Edits to a minibinder against a Thermofilum OB domain-containing protein

The target is an OB domain-containing protein from Thermofilum: MQENSDTREIYLDCFLKIYPWEIKTNNVKRGTNIFVKIQLGNIILYSRKVSLAGRVKEIYKGEKFTDILLEAKEDVVPLRLWPEKQHLLDVKNIEENSFLKAFGTLREDRDGNIYVSVLALSRIPENHIESFYTSVGEDRKFFERFLKNNNTGVS

The starting binder is: NELSEEEKIKIIKSSLKSMGQVDFRESYEAENGIEEGDEDELAREVLEFLRKIFNMKDVKEEVVKEVIKELR

Structure prediction before any mutation:
Amino acid sequence: MQENSDTREIYLDCFLKIYPWEIKTNNVKRGTNIFVKIQLGNIILYSRKVSLAGRVKEIYKGEKFTDILLEAKEDVVPLRLWPEKQHLLDVKNIEENSFLKAFGTLREDRDGNIYVSVLALSRIPENHIESFYTSVGEDRKFFERFLKNNNTGVS
Amino acid sequence: NELSEEEKIKIIKSSLKSMGQVDFRESYEAENGIEEGDEDELAREVLEFLRKIFNMKDVKEEVVKEVIKELR
């Protein structure tokens, strides 16, 4: 009932700010692409590009790539640095307990686990992690409130 | 659409923040030594976002560019 009532689906090509759990609980696969799915009233946003903030919990350097396990809001998100991005560890002086903002695309490994393929990283102050997610919440509430007001039947 | 100019600007700012494009470009440009980004492309991305989400079709590209400059 709810899904076929005036729902608009919108695919974006931007680094959408998301909560970490949405990667696991709010995704859809379309071929090899993984999209996060964000409900805003009668609109559903899809994006395969995301941005997140968190603390580096662990760094695993492998032969083919490096994984940074980013701890964010009690979840852990694997950030994958493919060879062309591995230099970011040294250039940005990234180590365990560093605080990061990350931008990347959602990908699925051979075991079905979702990771973020890193396109860019920034070091941030620790207190920016909380404000990042406060901002996510405030923006979501603003959009939902605005969209509900426009759907009250007032022209 | 019954929005004031002030409300339109607020929506544009919230959209830019939520999209993450400004922050991404700053990080990416620094990492790759790029001194100038493509502001026209960014403005078009924001206009598409505004059109799709808010049905805001009367926003000028110049207004979006000015907001982008304020946020940088």
């Amino acid at each position: 009932m709810q899904e076929n009532s005036d729902t608009r689906e919108i695919y974006l090509d931007c680094f959408l700010k998301i909560y970490p759990w949405e990667i696991k609980t709010n995704n859809v696969k379309r071929g090899t692409n993984i999209f996060v799915k964000i409900q805003l009233g009668n609109i559903i946003l899809y994006s395969r590009k995301v941005s997140l903030a968190g603390r580096v919990k662990e760094i695993y350097k492998g032969e083919k790539f490096t994984d940074i396990l980013l701890e964010a809001k009690e979840d852990v998100v694997p950030l994958r640095l493919w060879p062309e991005k591995q230099h970011l560890l040294d250039v940005k002086n990234i180590e365990e307990n560093s605080f990061l903002k990350a931008f990347g695309t959602l990908r699925e490994d051979r075991d079905g686990n979702i990771y973020v393929s890193v396109l860019a990283l920034s070091r941030i102050p620790e207190n920016h992690i909380e404000s990042f997610y406060t901002s996510v919440g405030e923006d979501r509430k603003f959009f939902e409130r605005f969209l509900k007001n426009n759907n009250t039947g007032v022209s | 659409n019954e929005l004031s100019e002030e409300e339109k600007i607020k929506i544009i700012k919230s959209s830019l923040k939520s999209m993450g494009q400004v922050d991404f470009r700053e990080s990416y440009e620094a990492e790759n030594g790029i001194e100038e980004g493509d502001e026209d492309e960014l403005a078009r991305e924001v206009l598409e976002f505004l059109r799709k989400i808010f049905n805001m079709k009367d926003v000028k590209e110049e207004v979006v560019k000015e907001v982008i400059k304020e946020l940088r």

Every structure and change in binding described here is predicted, and none is measured.

Trial 1 makes the edits S14→L and I53→V. In the starting binder, our first reference, S14 lies against target F142 and F143, and I53 against target L45. Is the pair worth making?

Prediction: Probably, yes; a gain in binding is expected. L14 keeps both phenylalanines and adds target D139, while V53 gives up L45 and makes a backbone hydrogen bond to target R8. Leucine plausibly suits the aromatic surface better than serine, though either edit could be responsible. This design becomes the reference.

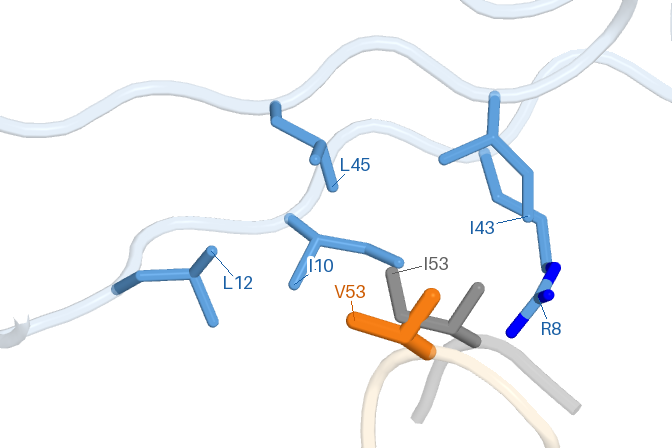
I53→V near target R8, I10, L12 and L45, with the old side chain gray, the new one orange and target residues blue. Throughout, dashed lines are the polar contacts of just the one model drawn; a bond that most other predictions lack is treated as absent in the text.

Trial 2 tries F24→R and E31→R. Binder F24 rests on target F15, F103, L119 and A120; E31 touches target L88, K92 and A120 and hydrogen-bonds to the L121 backbone. Stronger binder, weaker binder, or no change?

Prediction: Weaker binder. Neither arginine holds a steady contact, and the binder shifts. Positive charge probably fits poorly on a hydrophobic patch bordered by lysines. The reference stays.

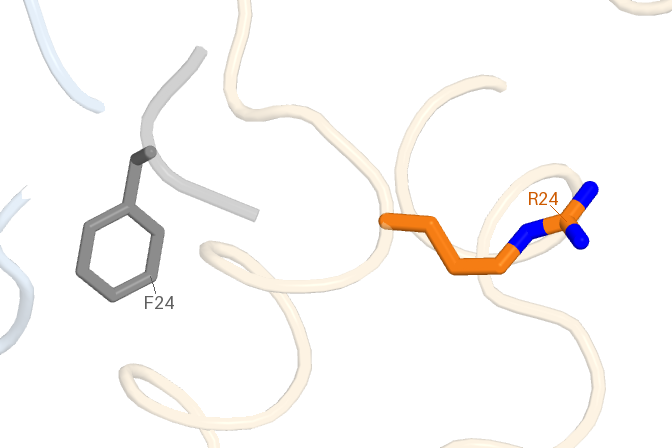
F24→R with the old binder overlaid on the new pose, and no target residue close enough to draw.

Trial 3 combines F49→M, K52→Y and V53→L. Binder F49 contacts target L12, C14 and F143; K52 meets target R8, I10 and Y11; V53 bonds to R8 through its backbone. Briefly, what happens to binding?

Prediction: It is greatly impaired. The binder cannot be placed reliably, so no new contacts can be read. Losing the ring at 49 may matter, but the three edits cannot be separated.

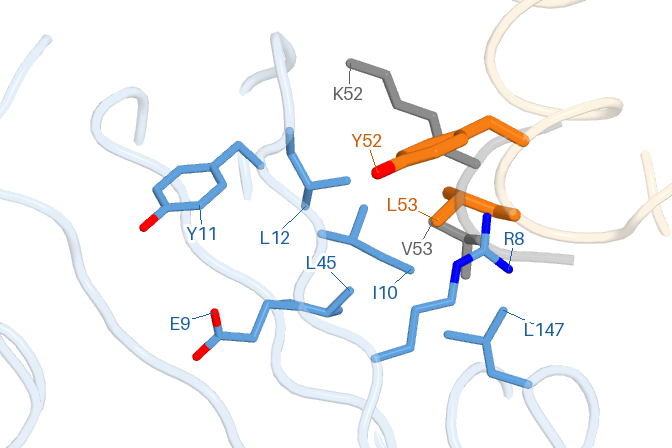
V53→L and K52→Y beside target R8, I10, Y11 and L12.

Trial 4 brings S27→E and Y28→M. Binder S27 hydrogen-bonds to target S122, and Y28 only grazes target A120. Good or bad for binding?

Prediction: Neither good nor bad. E27 keeps the S122 bond and adds a salt bridge to target K92, while M28 remains marginal. Binder E31 loses its contacts with K92, A120 and L121, which may cancel the gain. Neither edit is kept.

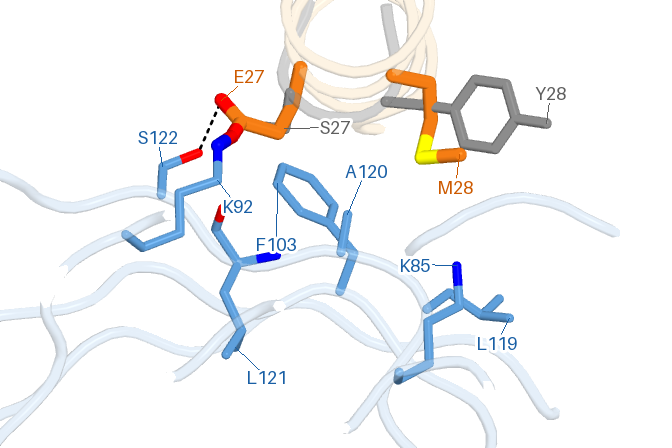
S27→E and Y28→M near target K85, K92, A120 and S122.

Trial 5 makes L3→Q, K10→V and V53→D. Binder L3 touches target F146, K10 touches target F142, and V53 has its backbone bond to target R8. Are these worth making?

Prediction: Probably not; binding is expected to fall sharply, and the modelled complex is uncertain. One possible cost is putting aspartate's charge near hydrophobic target I10 and L12.

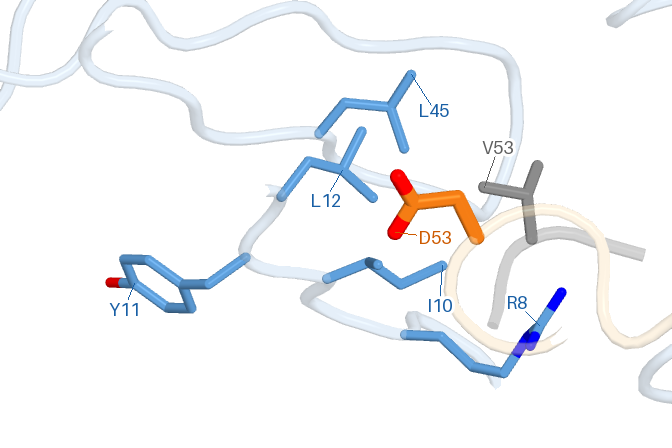
V53→D overlaid on the earlier pose, near target R8, I10, L12 and L45.

Trial 6 pairs D23→A with F49→L. Binder D23 forms a salt bridge with target K101 and touches F103, while F49 sits against target L12, C14 and F143. Which bin: stronger, weaker, or unchanged?

Prediction: Much weaker, with no dependable binding position. Alanine cannot make the salt bridge and leucine offers less surface than phenylalanine, so either loss could explain it.

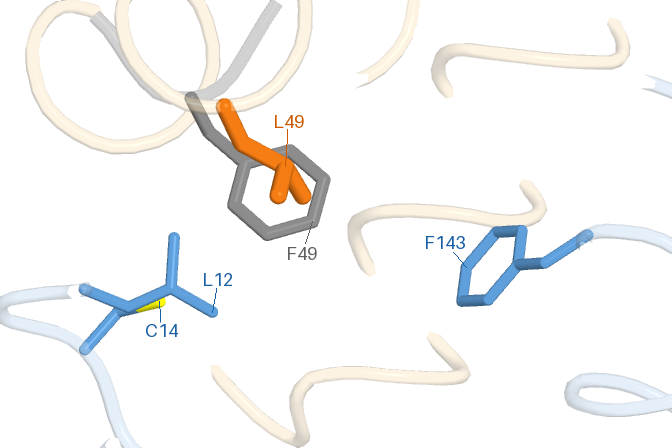
F49→L beside target L12, C14 and F143.

Trial 7 tries I11→L and F54→M. Binder I11 leans on target F146, and F54 on target F143 and F146. In brief, how does binding respond?

Prediction: It suffers badly, and the binder's placement is unresolved. Both replacements are hydrophobic, which suggests that shape matters among these aromatic rings too.

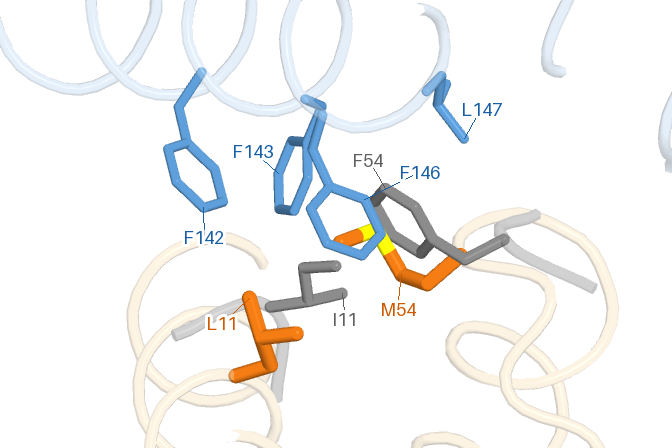
F54→M and I11→L near target F142, F143, F146 and L147.

Trial 8 makes G20→A, F24→L and V53→I. Binder G20 brushes target F15 and F103, F24 covers both along with L119 and A120, and V53 bonds to target R8. Good for binding, or bad?

Prediction: Very bad, with no trustworthy arrangement of the chains. Isoleucine at 53 was compatible with the starting complex, so suspicion falls more on losing the F24 ring or the flexible loop glycine.

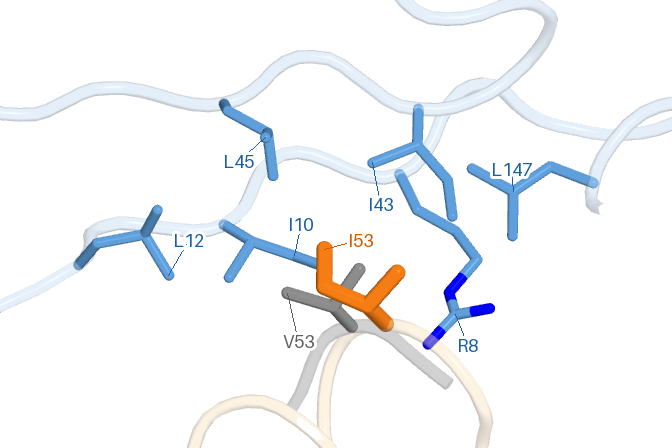
V53→I near target R8, I10, L12 and L45.

Trial 9 offers F24→V and K52→I. Binder F24 occupies the patch around target F15 and F103; K52 touches target I10 and makes hydrogen bonds involving R8 and Y11. Worth it?

Prediction: Probably not; binding is expected to fall, and the docking is uncertain. Valine may be too small to cover the patch, although the edit at 52 could also contribute.

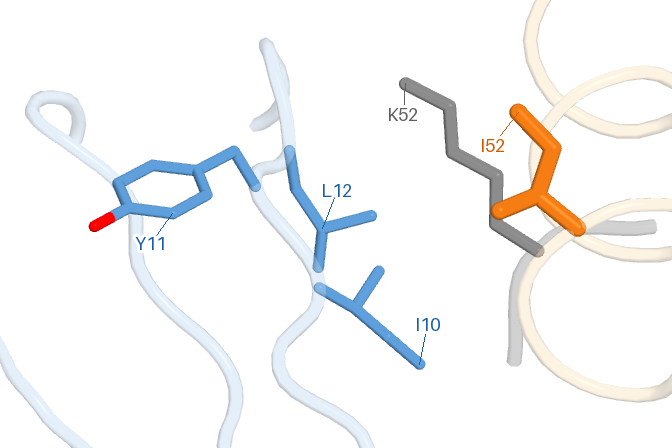
K52→I overlaid on the earlier pose, beside target I10, Y11 and L12.

Trial 10 makes S18→D and E31→R. Binder S18 hydrogen-bonds to target D139 and touches F143, while E31 lies by target L88, K92, A120 and L121. Does the binder come out stronger, weaker, or the same?

Prediction: Far weaker, without a credible bound structure. Each edit would put like charges together, D18 by target D139 and R31 by target K92, so repulsion is a reasonable guess.

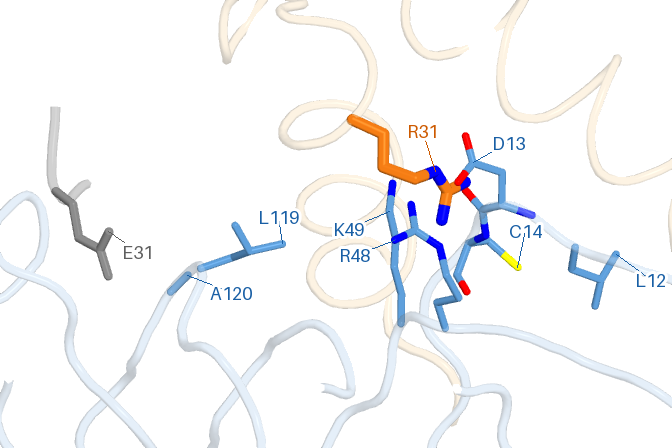
E31→R overlaid on the earlier pose, with target R48, K49, L119 and A120 among the residues drawn.

Trial 11 combines K10→E, S18→A and S27→E. Binder K10 touches target F142, S18 meets target D139 and F143, and S27 bonds to target S122. Briefly, the effect on binding?

Prediction: It improves greatly. E10 forms a salt bridge with target R145, A18 nestles against target D139, F142 and F143, and E27 bridges to target K92 while keeping S122. Matched charges and a small nonpolar side chain probably work together. S27→E brought no net gain alongside Y28→M, and no single edit can claim this one. All three enter the reference.

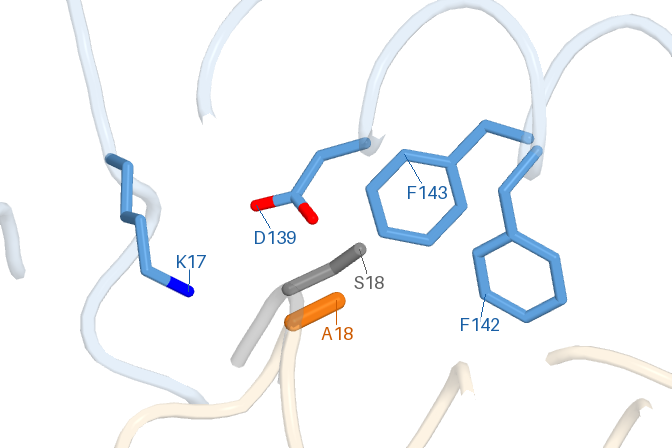
S18→A near target K17, D139, F142 and F143.

Trial 12 tries L14→R, A18→S and M19→E. Binder L14 touches target F142, A18 sits by target D139, F142 and F143, and M19 touches target C14 and pairs backbones with F15. Good or bad?

Prediction: Very bad for binding; no convincing complex emerges. Serine at 18 was tolerated earlier, so the two new charges at largely nonpolar contacts are the likelier causes.

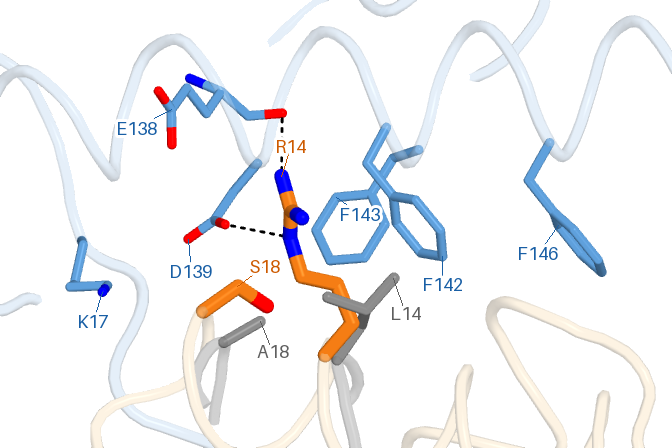
A18→S and L14→R near target E138, D139, F142 and F143.

Trial 13 makes F24→W, E27→Q and E31→H. Binder F24 lies on target F15, F103, L119 and A120, while E27 and E31 both form salt bridges with target K92. Is this set worthwhile?

Prediction: Probably not; a steep drop in binding is expected, and the binder's position is in doubt. Both negative partners for K92 disappear, and tryptophan may be too bulky.

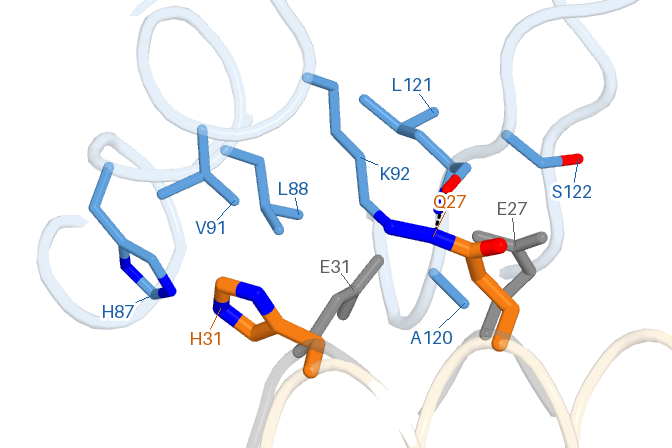
E31→H and E27→Q near target L88, K92, L121 and S122.

Trial 14 pairs E10→S with F24→M. Binder E10 bridges to target R145, and F24 spans target F15, F103, L119 and A120. Stronger, weaker, or no different?

Prediction: Much weaker. S10 makes no lasting contact, M24 reaches only F15 and F103, and the binder moves, losing the backbone pairing of M19 with target F15. The lost charge and lost ring may both count.

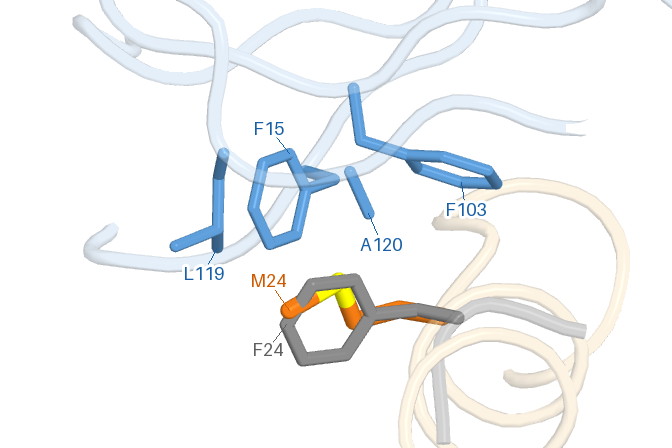
F24→M beside target F15, F103, L119 and A120.

Trial 15 brings L3→F and D23→E. Binder L3 now has no steady target contact, while D23 bridges to target K101 and touches F103. In short, what does binding do?

Prediction: It improves. F3 reaches target F146, as does binder E7, and E23 preserves both of aspartate's contacts. The added aromatic packing is an appealing explanation, though the longer acid may help too. This becomes the reference.

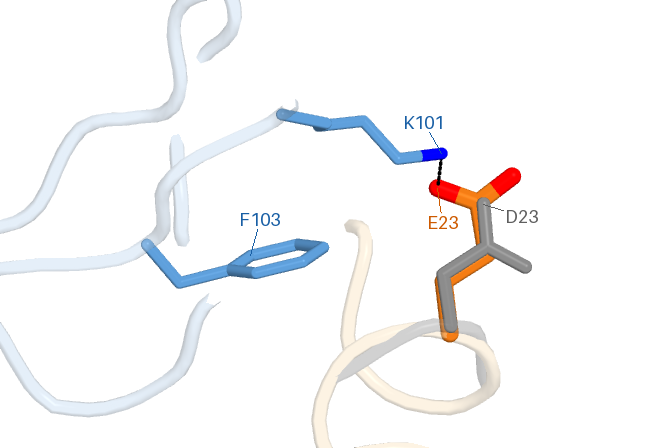
D23→E beside target K101 and F103.

Trial 16 makes E10→D and F54→I. Binder E10 bridges to target R145 and touches F146; F54 contacts target F142, F146 and L147. Is that good or bad for binding?

Prediction: Very bad. D10 loses steady contact, perhaps because it is too short to reach R145. I54 keeps both phenylalanines and gains a backbone hydrogen bond to target N150, but loses L147. Binder K17 gains salt bridges with target E138 and D139, apparently without compensating.

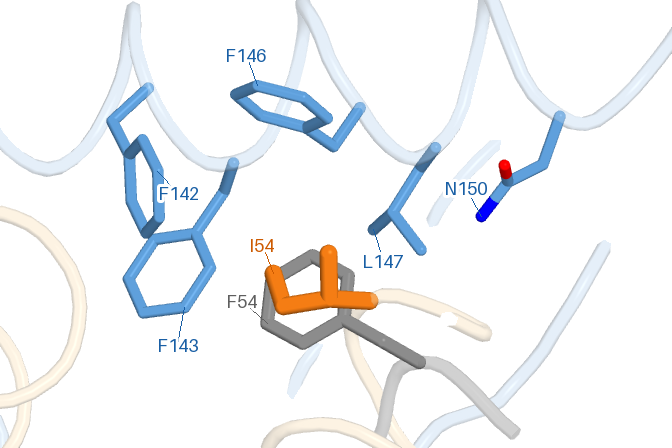
F54→I near target F142, F146, L147 and N150.

Trial 17 tries L14→F and A18→Y. Binder L14 rests on target F142, and A18 on target D139, F142 and F143. Are these edits worth it?

Prediction: Probably not; binding is expected to fall a long way. F14 adds target D139 and F143, and Y18 trades F142 for target L16. However, binder K17 loses its backbone bond to target K17, and binder E31 loses target K92 and A120. The larger rings may wedge the binder out of its fit.

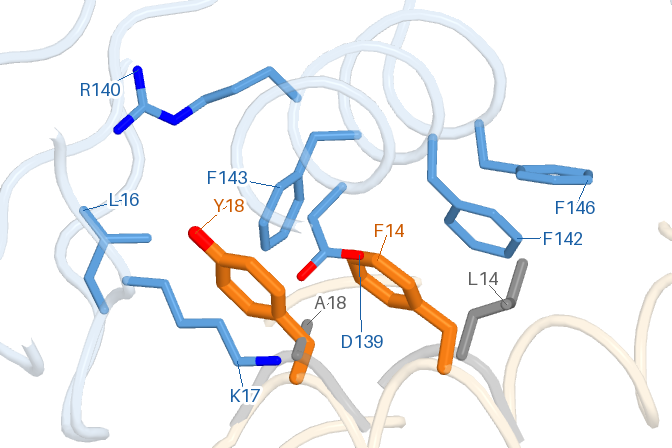
A18→Y and L14→F near target L16, D139, F142 and F143.

The best design is the one from trial 15, predicted to bind far better than the start. It carries L3→F, K10→E, S14→L, S18→A, D23→E, S27→E and I53→V: NEFSEEEKIEIIKLSLKAMGQVEFREEYEAENGIEEGDEDELAREVLEFLRKVFNMKDVKEEVVKEVIKELR

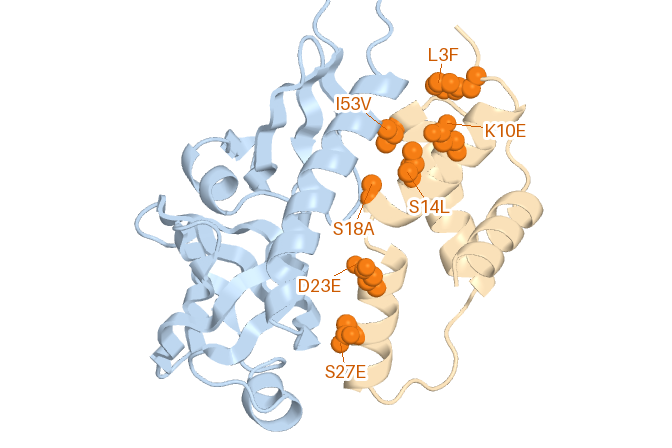
The whole final complex, with the target pale blue, the binder pale orange and side chains that differ from the start as orange spheres.

What does this target want from a binder? Since the edits came in groups, each preference is an inference. Against target F142, F143 and F146, the predictions favor well-fitted nonpolar side chains: binder F3, I11, L14, a small A18 and F54. They also favor phenylalanine at binder 24, over target F15 and F103, and at 49, over target L12 and C14. Nearby, they favor keeping binder M19 by target C14 and F15, and V53 by target I10 and L12.

Around this core, the predictions favor glutamates facing the target's positive charges: binder 10 for R145, 23 for K101, and 27 and 31 for K92. They argue against removing those acids or shortening E10, placing charges on the nonpolar contacts, crowding 14 and 18 with rings together, and replacing F24, F49 or F54, even with other hydrophobic residues.